Substitutions in a minibinder against a bacterial nucleotidyltransferase domain

The surface covered by this binder consisted of a helix with exposed hydrophobic side chains, a neighbouring strand and the loops around them. It belonged to a bacterial polymerase beta nucleotidyltransferase domain-containing protein, and the binder was a minibinder of 75 residues. All structures and binding outcomes described here were computed, and none was measured.

Target sequence: MTKPIHEIQQAYPADVARNLARAVAILKAGGCQEVYLFGSTATGTRHVGSDLDFAVRGCPPHAFFQLLGQLLSELEHPVDLVDLDLSSPFVEALLSSEELVYLG

Starting binder sequence: MILEQYKIVDGKRYLVRGELEKMSDEYVEITLRAIRRGVVKFTLITFIYIEPGVEEDAKGLFQVFVDNAKKFVNN

Predicted structure:
Amino acid sequence: MTKPIHEIQQAYPADVARNLARAVAILKAGGCQEVYLFGSTATGTRHVGSDLDFAVRGCPPHAFFQLLGQLLSELEHPVDLVDLDLSSPFVEALLSSEELVYLG
Amino acid sequence: MILEQYKIVDGKRYLVRGELEKMSDEYVEITLRAIRRGVVKFTLITFIYIEPGVEEDAKGLFQVFVDNAKKFVNN
């Protein structure tokens, strides 16, 4: 179930893999228990300029804005962050899509 | 809440727009966009639990988005 980070580095271009590893480190250090990738990078349909789309479980509510800001500032690619613990139609659709790739 | 700021990136002027919209009693939608000449160049959408200080947090996030606009509009 857990995908080692070196397998991720083998599955993605080097610059993408570097940013995925940095994002996981940031989000785990911030208290998130599970980090997932979704969107075009996760499905292998990535285009130049595509976002790196992350989803998390167990993220402390008070940390979410700071963590998203940190990702936007520190990663070399545009990013998004979605809280899977939130009960919204978007999260429900994302969970049903089987699009999530576990990173850590 | 709506936030707007112009930003010059590599000689081009972008309108950077942030919207915070209450979707229910429990969460808000945050939309951050970079727009040039009426064409949306980049959109970020996420959802956050409503807690005290959410508007101040959104303003901070908006400013980080503005400060990093170059990486969003060059895609």

In the starting model, the binder's fourth strand ran along the target's strand and adjoining loops, meeting target residues such as P78, L81 and L86. The binder's helix lay against the target helix that carries F65, L68 and L72. Each trial made one substitution in the running best, which at first was the starting design.

Trial 1 changed T to I at position 46, and predicted affinity stayed about level. On the binder's fourth strand, T46 had made a hydrogen bond to the backbone of target L81. Isoleucine gave up that bond and rested against target F64 and L68, so new hydrophobic contact may have offset the lost polar one. The running best kept T46.

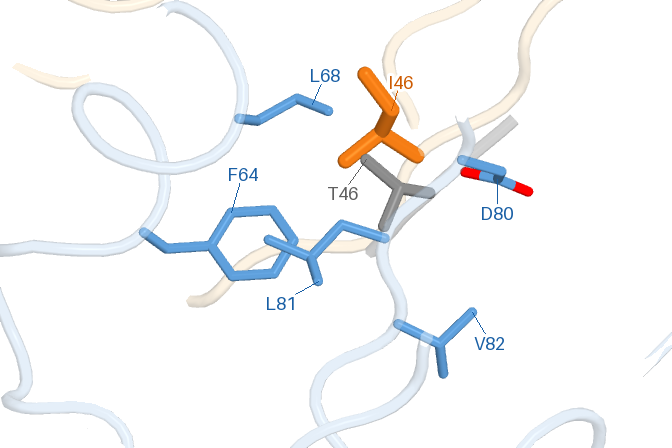
T to I at position 46, with the old side chain in gray, the new one in orange and target F64, L68 and L81 in blue. Here and below, any dashes link polar atoms that lie close in one sampled model; the text counts only contacts that most of the models share.

In trial 2, K to L at position 71 was predicted to make a far poorer binder than the running best. K71, near the end of the binder's helix, had formed hydrogen bonds to the backbone of target L72, S73 and L75. A lysine amine suits the exposed carbonyls at the end of a helix, and leucine cannot bond to them. The leucine could not be placed reliably, however, so the cause of the loss remained uncertain. K71 stayed.

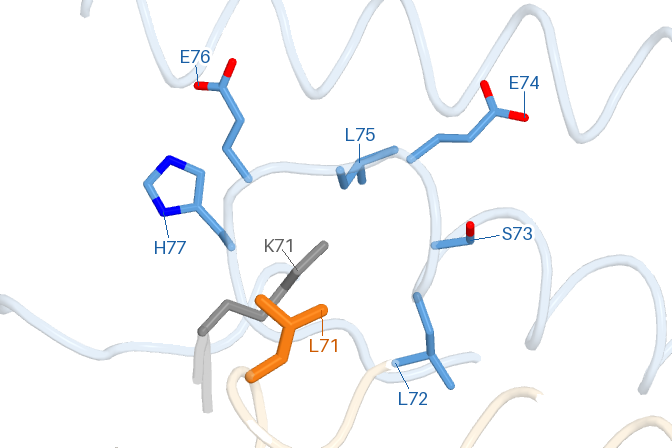
K to L at position 71, beside target L72, S73 and L75.

For trial 3, K to Y at position 71, the verdict was likely much worse binding. Tyrosine also had no well-defined placement, leaving no evident replacement for the lysine's bonds to the target backbone. A bulky, largely nonpolar side chain may have been a poor match for the end of the target helix, and the substitution was dropped.

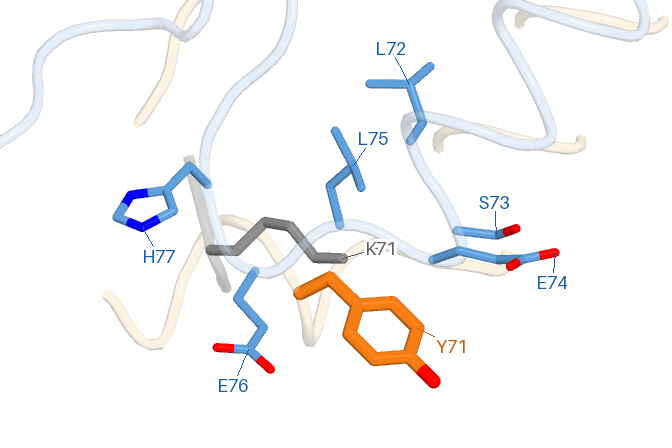
K to Y at position 71, with target residues L72 through H77.

Trial 4 assessed Y to F at position 49, and the variant outperformed the running best in the prediction. Y49, on the fourth strand, had touched target L86 and made a hydrogen bond to the backbone of target D85. Phenylalanine lay against both without that bond, while binder E51 gained packing against target H62. The ring may have settled better without its hydroxyl, which has to shed water to bond at an interface. F49 was carried forward.

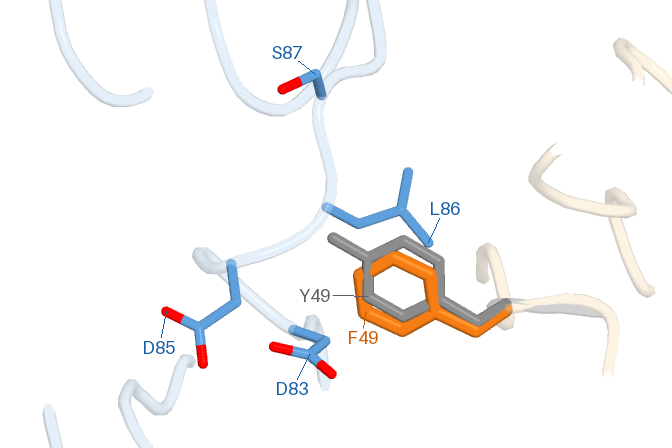
Y to F at position 49, near target D85 and L86.

Trial 5 changed T to M at position 46, with a large loss of predicted affinity. Methionine traded the hydrogen bond to target L81 for contact with target L68, and binder A58 lost its contact with target F65. Since isoleucine had given up the same bond at no clear cost, the likelier problem was that the longer side chain disturbed the packing nearby. T46 was retained.

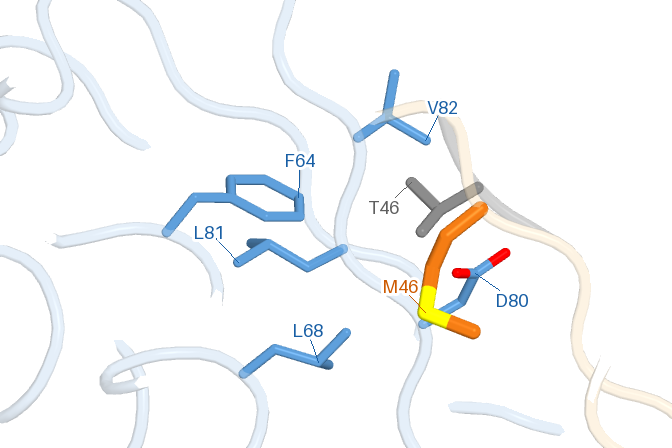
T to M at position 46, among target F64, L68 and L81.

Against the running best, F to Q at position 47 in trial 6 was predicted to give a better binder. On the fourth strand, F47 had leaned on target F90, whereas glutamine formed a hydrogen bond with target S88. A flexible polar side chain apparently suited this loop, even with an aromatic partner available close by. Q47 joined F49 in the running best.

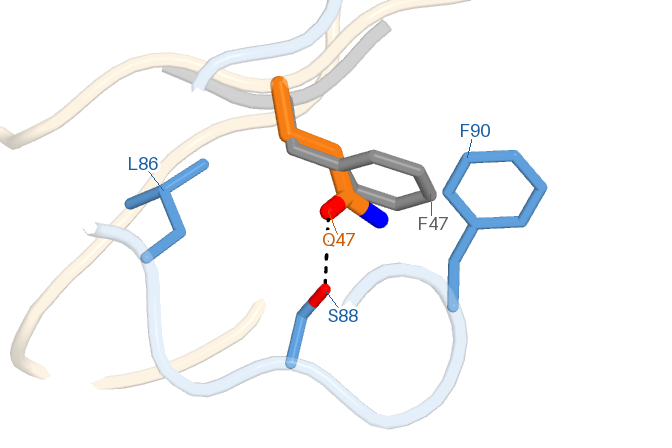
F to Q at position 47, with target L86, S88 and F90.

The outcome of trial 7, F to I at position 42, was likely worse binding. F42, early in the fourth strand, had spanned target D51 and P78, but isoleucine reached only P78. Binder L44 also lost contact with target D80, although binder T46 gained one with target L68. The shorter, branched side chain probably covered this patch less well, and it was not kept.

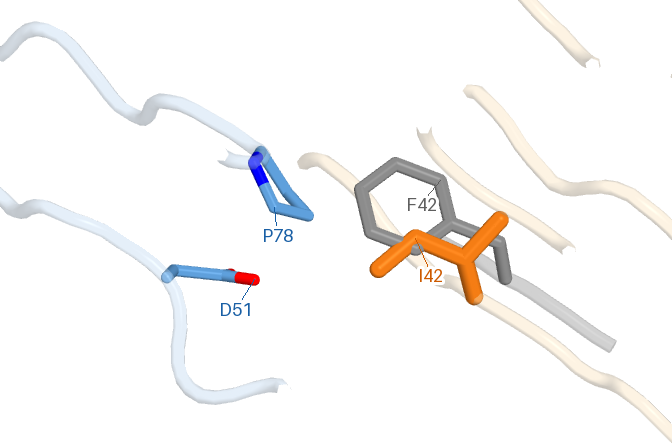
F to I at position 42, facing target D51 and P78.

Trial 8 tested Y to I at position 27, and the modelled binder performed much like the running best. Y27, on the third strand, had contacted target L86 and S88, while isoleucine held only L86. Binder Q47 lost its hydrogen bond to target S88, and binder L20 came into contact with target F65. These shifts may have roughly cancelled, and Y27 remained.

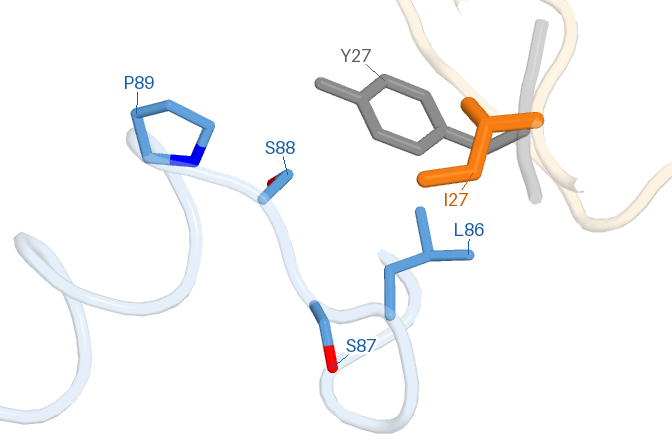
Y to I at position 27, beside target residues L86 through P89.

In trial 9, D to L at position 57 left predicted affinity about where it was. Both side chains sat against target F65 from the binder's helix. Leucine might seem the more natural partner for an aromatic ring, but it reached no additional target residue and brought no clear advantage. The running best kept D57.

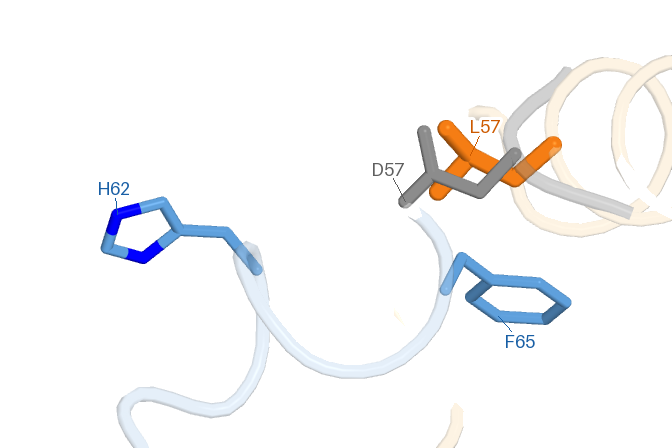
D to L at position 57, near target H62 and F65.

Trial 10, F to Y at position 42, was predicted to yield a stronger binder than the running best. Tyrosine preserved the ring's contacts with target D51 and P78 and added a hydrogen bond to D51. Binder F49 also picked up target P61. A hydroxyl is a good donor to a carboxylate, so the gain plausibly came from adding a polar bond without giving up any packing. Y42 was carried forward with Q47 and F49.

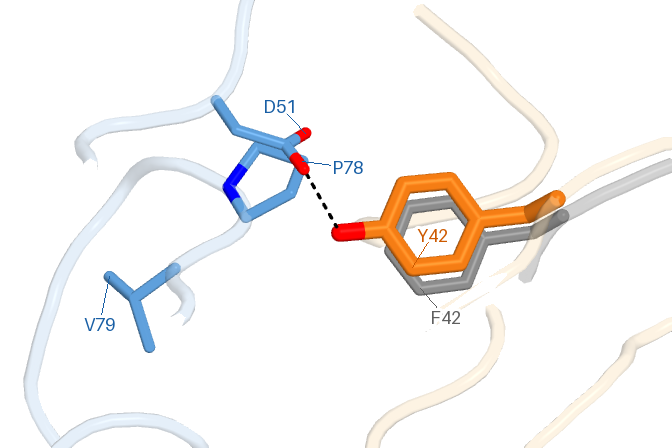
F to Y at position 42, with target D51, P78 and V79.

For trial 11, F to M at position 72, the result was likely no real change in binding. F72, at the end of the binder's helix, had bridged target L72 and P78. Methionine retained only L72, and binder F49 lost its contact with target P61. A flexible hydrophobic side chain seemed adequate here despite those losses, but with nothing gained, F72 stayed.

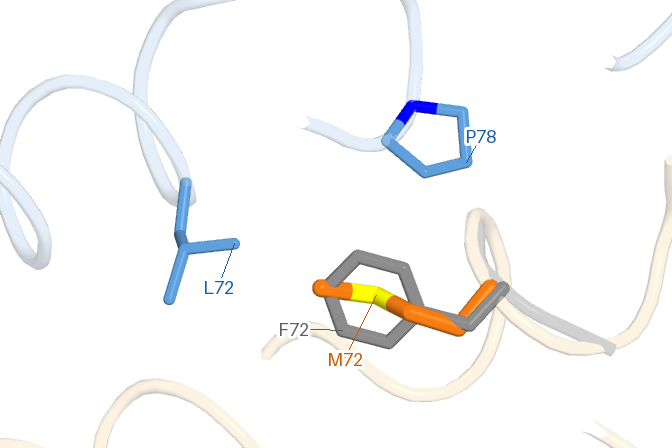
F to M at position 72, next to target L72 and P78.

Trial 12 assessed Q to H at position 47, and the variant was computed to underperform the running best. Histidine lost the hydrogen bond to target S88 and only grazed target F64 and L86. Binder L44 and F49 parted from target D80 and P61 respectively, while binder T46 gained target L68. Polarity alone appeared insufficient, perhaps because the rigid ring could not match glutamine's reach. Q47 was retained.

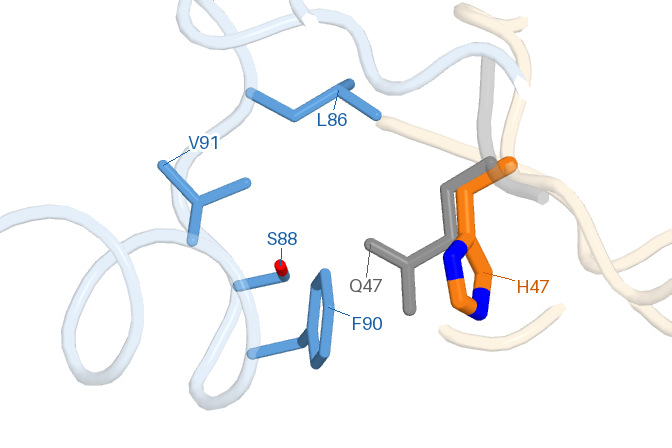
Q to H at position 47, near target L86, S88 and F90.

Trial 13 changed Q to Y at position 47, and predicted affinity fell. Tyrosine exchanged the bond to target S88 for contact with target F90, the partner of the original phenylalanine, and binder V54 gained contact with target F65. Glutamine had now ranked above each ring tried here, which suggested that this position was better used to reach the serine. It stayed in the running best.

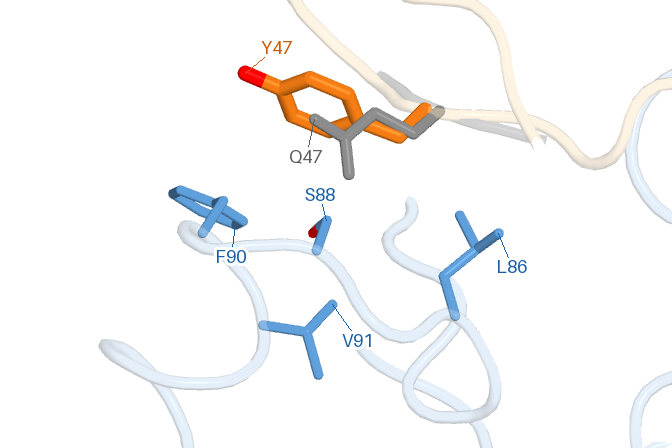
Q to Y at position 47, with target S88, F90 and V91.

In trial 14, D to V at position 57 was predicted to leave the binder much weaker than the running best. Valine touched target F65 as aspartate had, and binder T46 gained contact with target L68, so the contacts did not explain the loss. One possibility is that valine, which branches close to the backbone, fitted this helical position poorly, a problem the tolerated leucine would not share. D57 was kept.

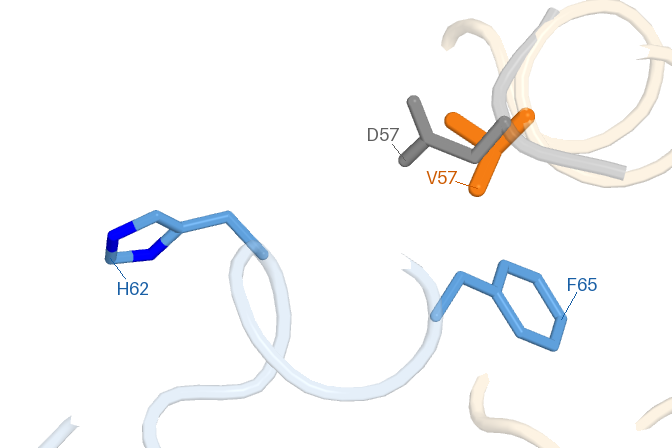
D to V at position 57, beside target H62 and F65.

The verdict on trial 15, I to A at position 48, was likely better binding. From the fourth strand, alanine still contacted target F64 and F65, as isoleucine had, and binder V28 and V54 both gained contact with F65. Removing bulk may have let that target ring sit more snugly among the surrounding binder side chains. A48 entered the running best alongside Y42, Q47 and F49.

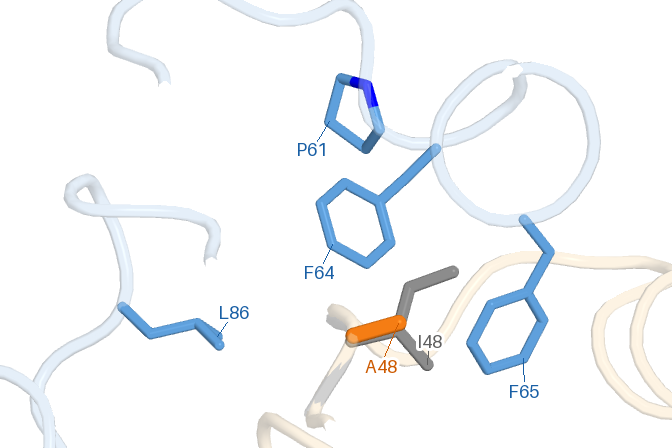
I to A at position 48, among target P61, F64, F65 and L86.

Trial 16 tested K to T at position 71, and the variant was expected to bind about as well as the running best. Threonine lost the bonds to the backbone of target L72, S73 and L75 but settled against target H77 and P78. In addition, the binder's own F65 met target L72, and binder N68 met target S73. This small side chain may have allowed compensating contacts that leucine and tyrosine did not, although those were tried in an earlier design. K71 remained.

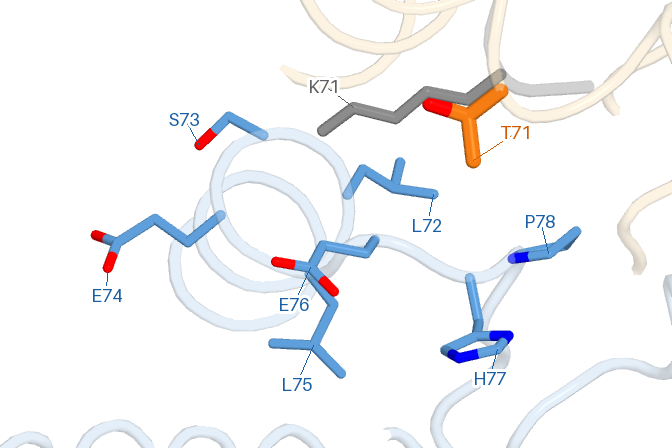
K to T at position 71, with target residues L72 through P78.

Trial 17 changed L to Y at position 20, with little effect on predicted affinity. L20, on the second strand, had touched target F65, whereas tyrosine found no consistent partner on the target. Binder T46 gained contact with target L68, and binder L44 lost target L72. Position 20 therefore seemed to contribute little, and L20 was left in place.

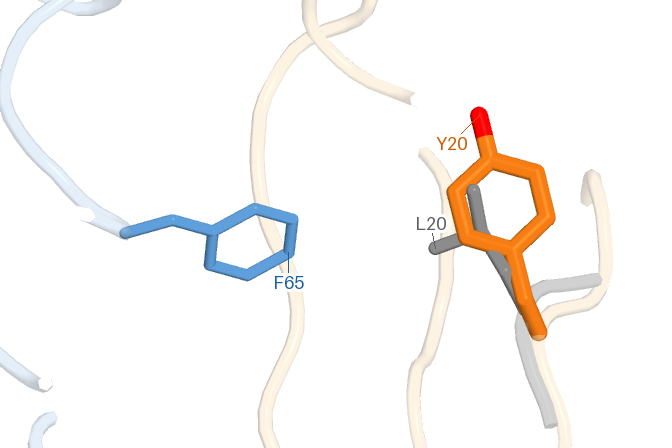
L to Y at position 20, shown with target F65.

The best design overall was the one made in trial 15. It combined F to Y at position 42, F to Q at position 47, I to A at position 48 and Y to F at position 49, all on the fourth strand. Its predicted binding was far better than that of the starting design, and its interface was modelled with confidence.

Final binder sequence: MILEQYKIVDGKRYLVRGELEKMSDEYVEITLRAIRRGVVKYTLITQAFIEPGVEEDAKGLFQVFVDNAKKFVNN

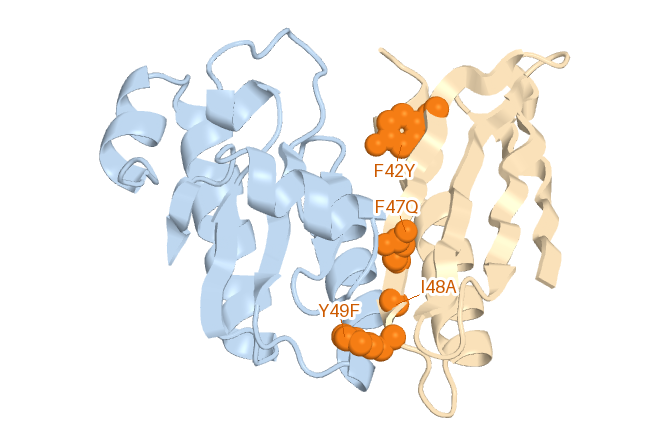
The final complex, with the target in pale blue, the binder in pale orange and the side chains that differ from the start as orange spheres.

Taken together, the predictions favored a binder that surrounded target F65 with mostly hydrophobic side chains, including V28, I30, V54, A58 and L61, while leaving room with a small alanine at position 48. Along the fourth strand they favored a ring with a hydroxyl at position 42 for target D51 and P78, a flexible amide at position 47 for target S88, and a plain aromatic ring at position 49 for target P61, D85 and L86. Binder T46 and K71 supplied hydrogen bonds to the target backbone, although isoleucine at 46 and threonine at 71 did about as well with other contacts. Binder positions 20, 27 and 72 each tolerated the one alternative tried.

The substitutions to avoid, by the same predictions, were above all methionine at position 46, valine at 57 and leucine or tyrosine at 71, followed by isoleucine at 42 and the rings tried at 47. On this surface, the models favored side chains sized to their space and polar groups within reach of a partner over added hydrophobic bulk.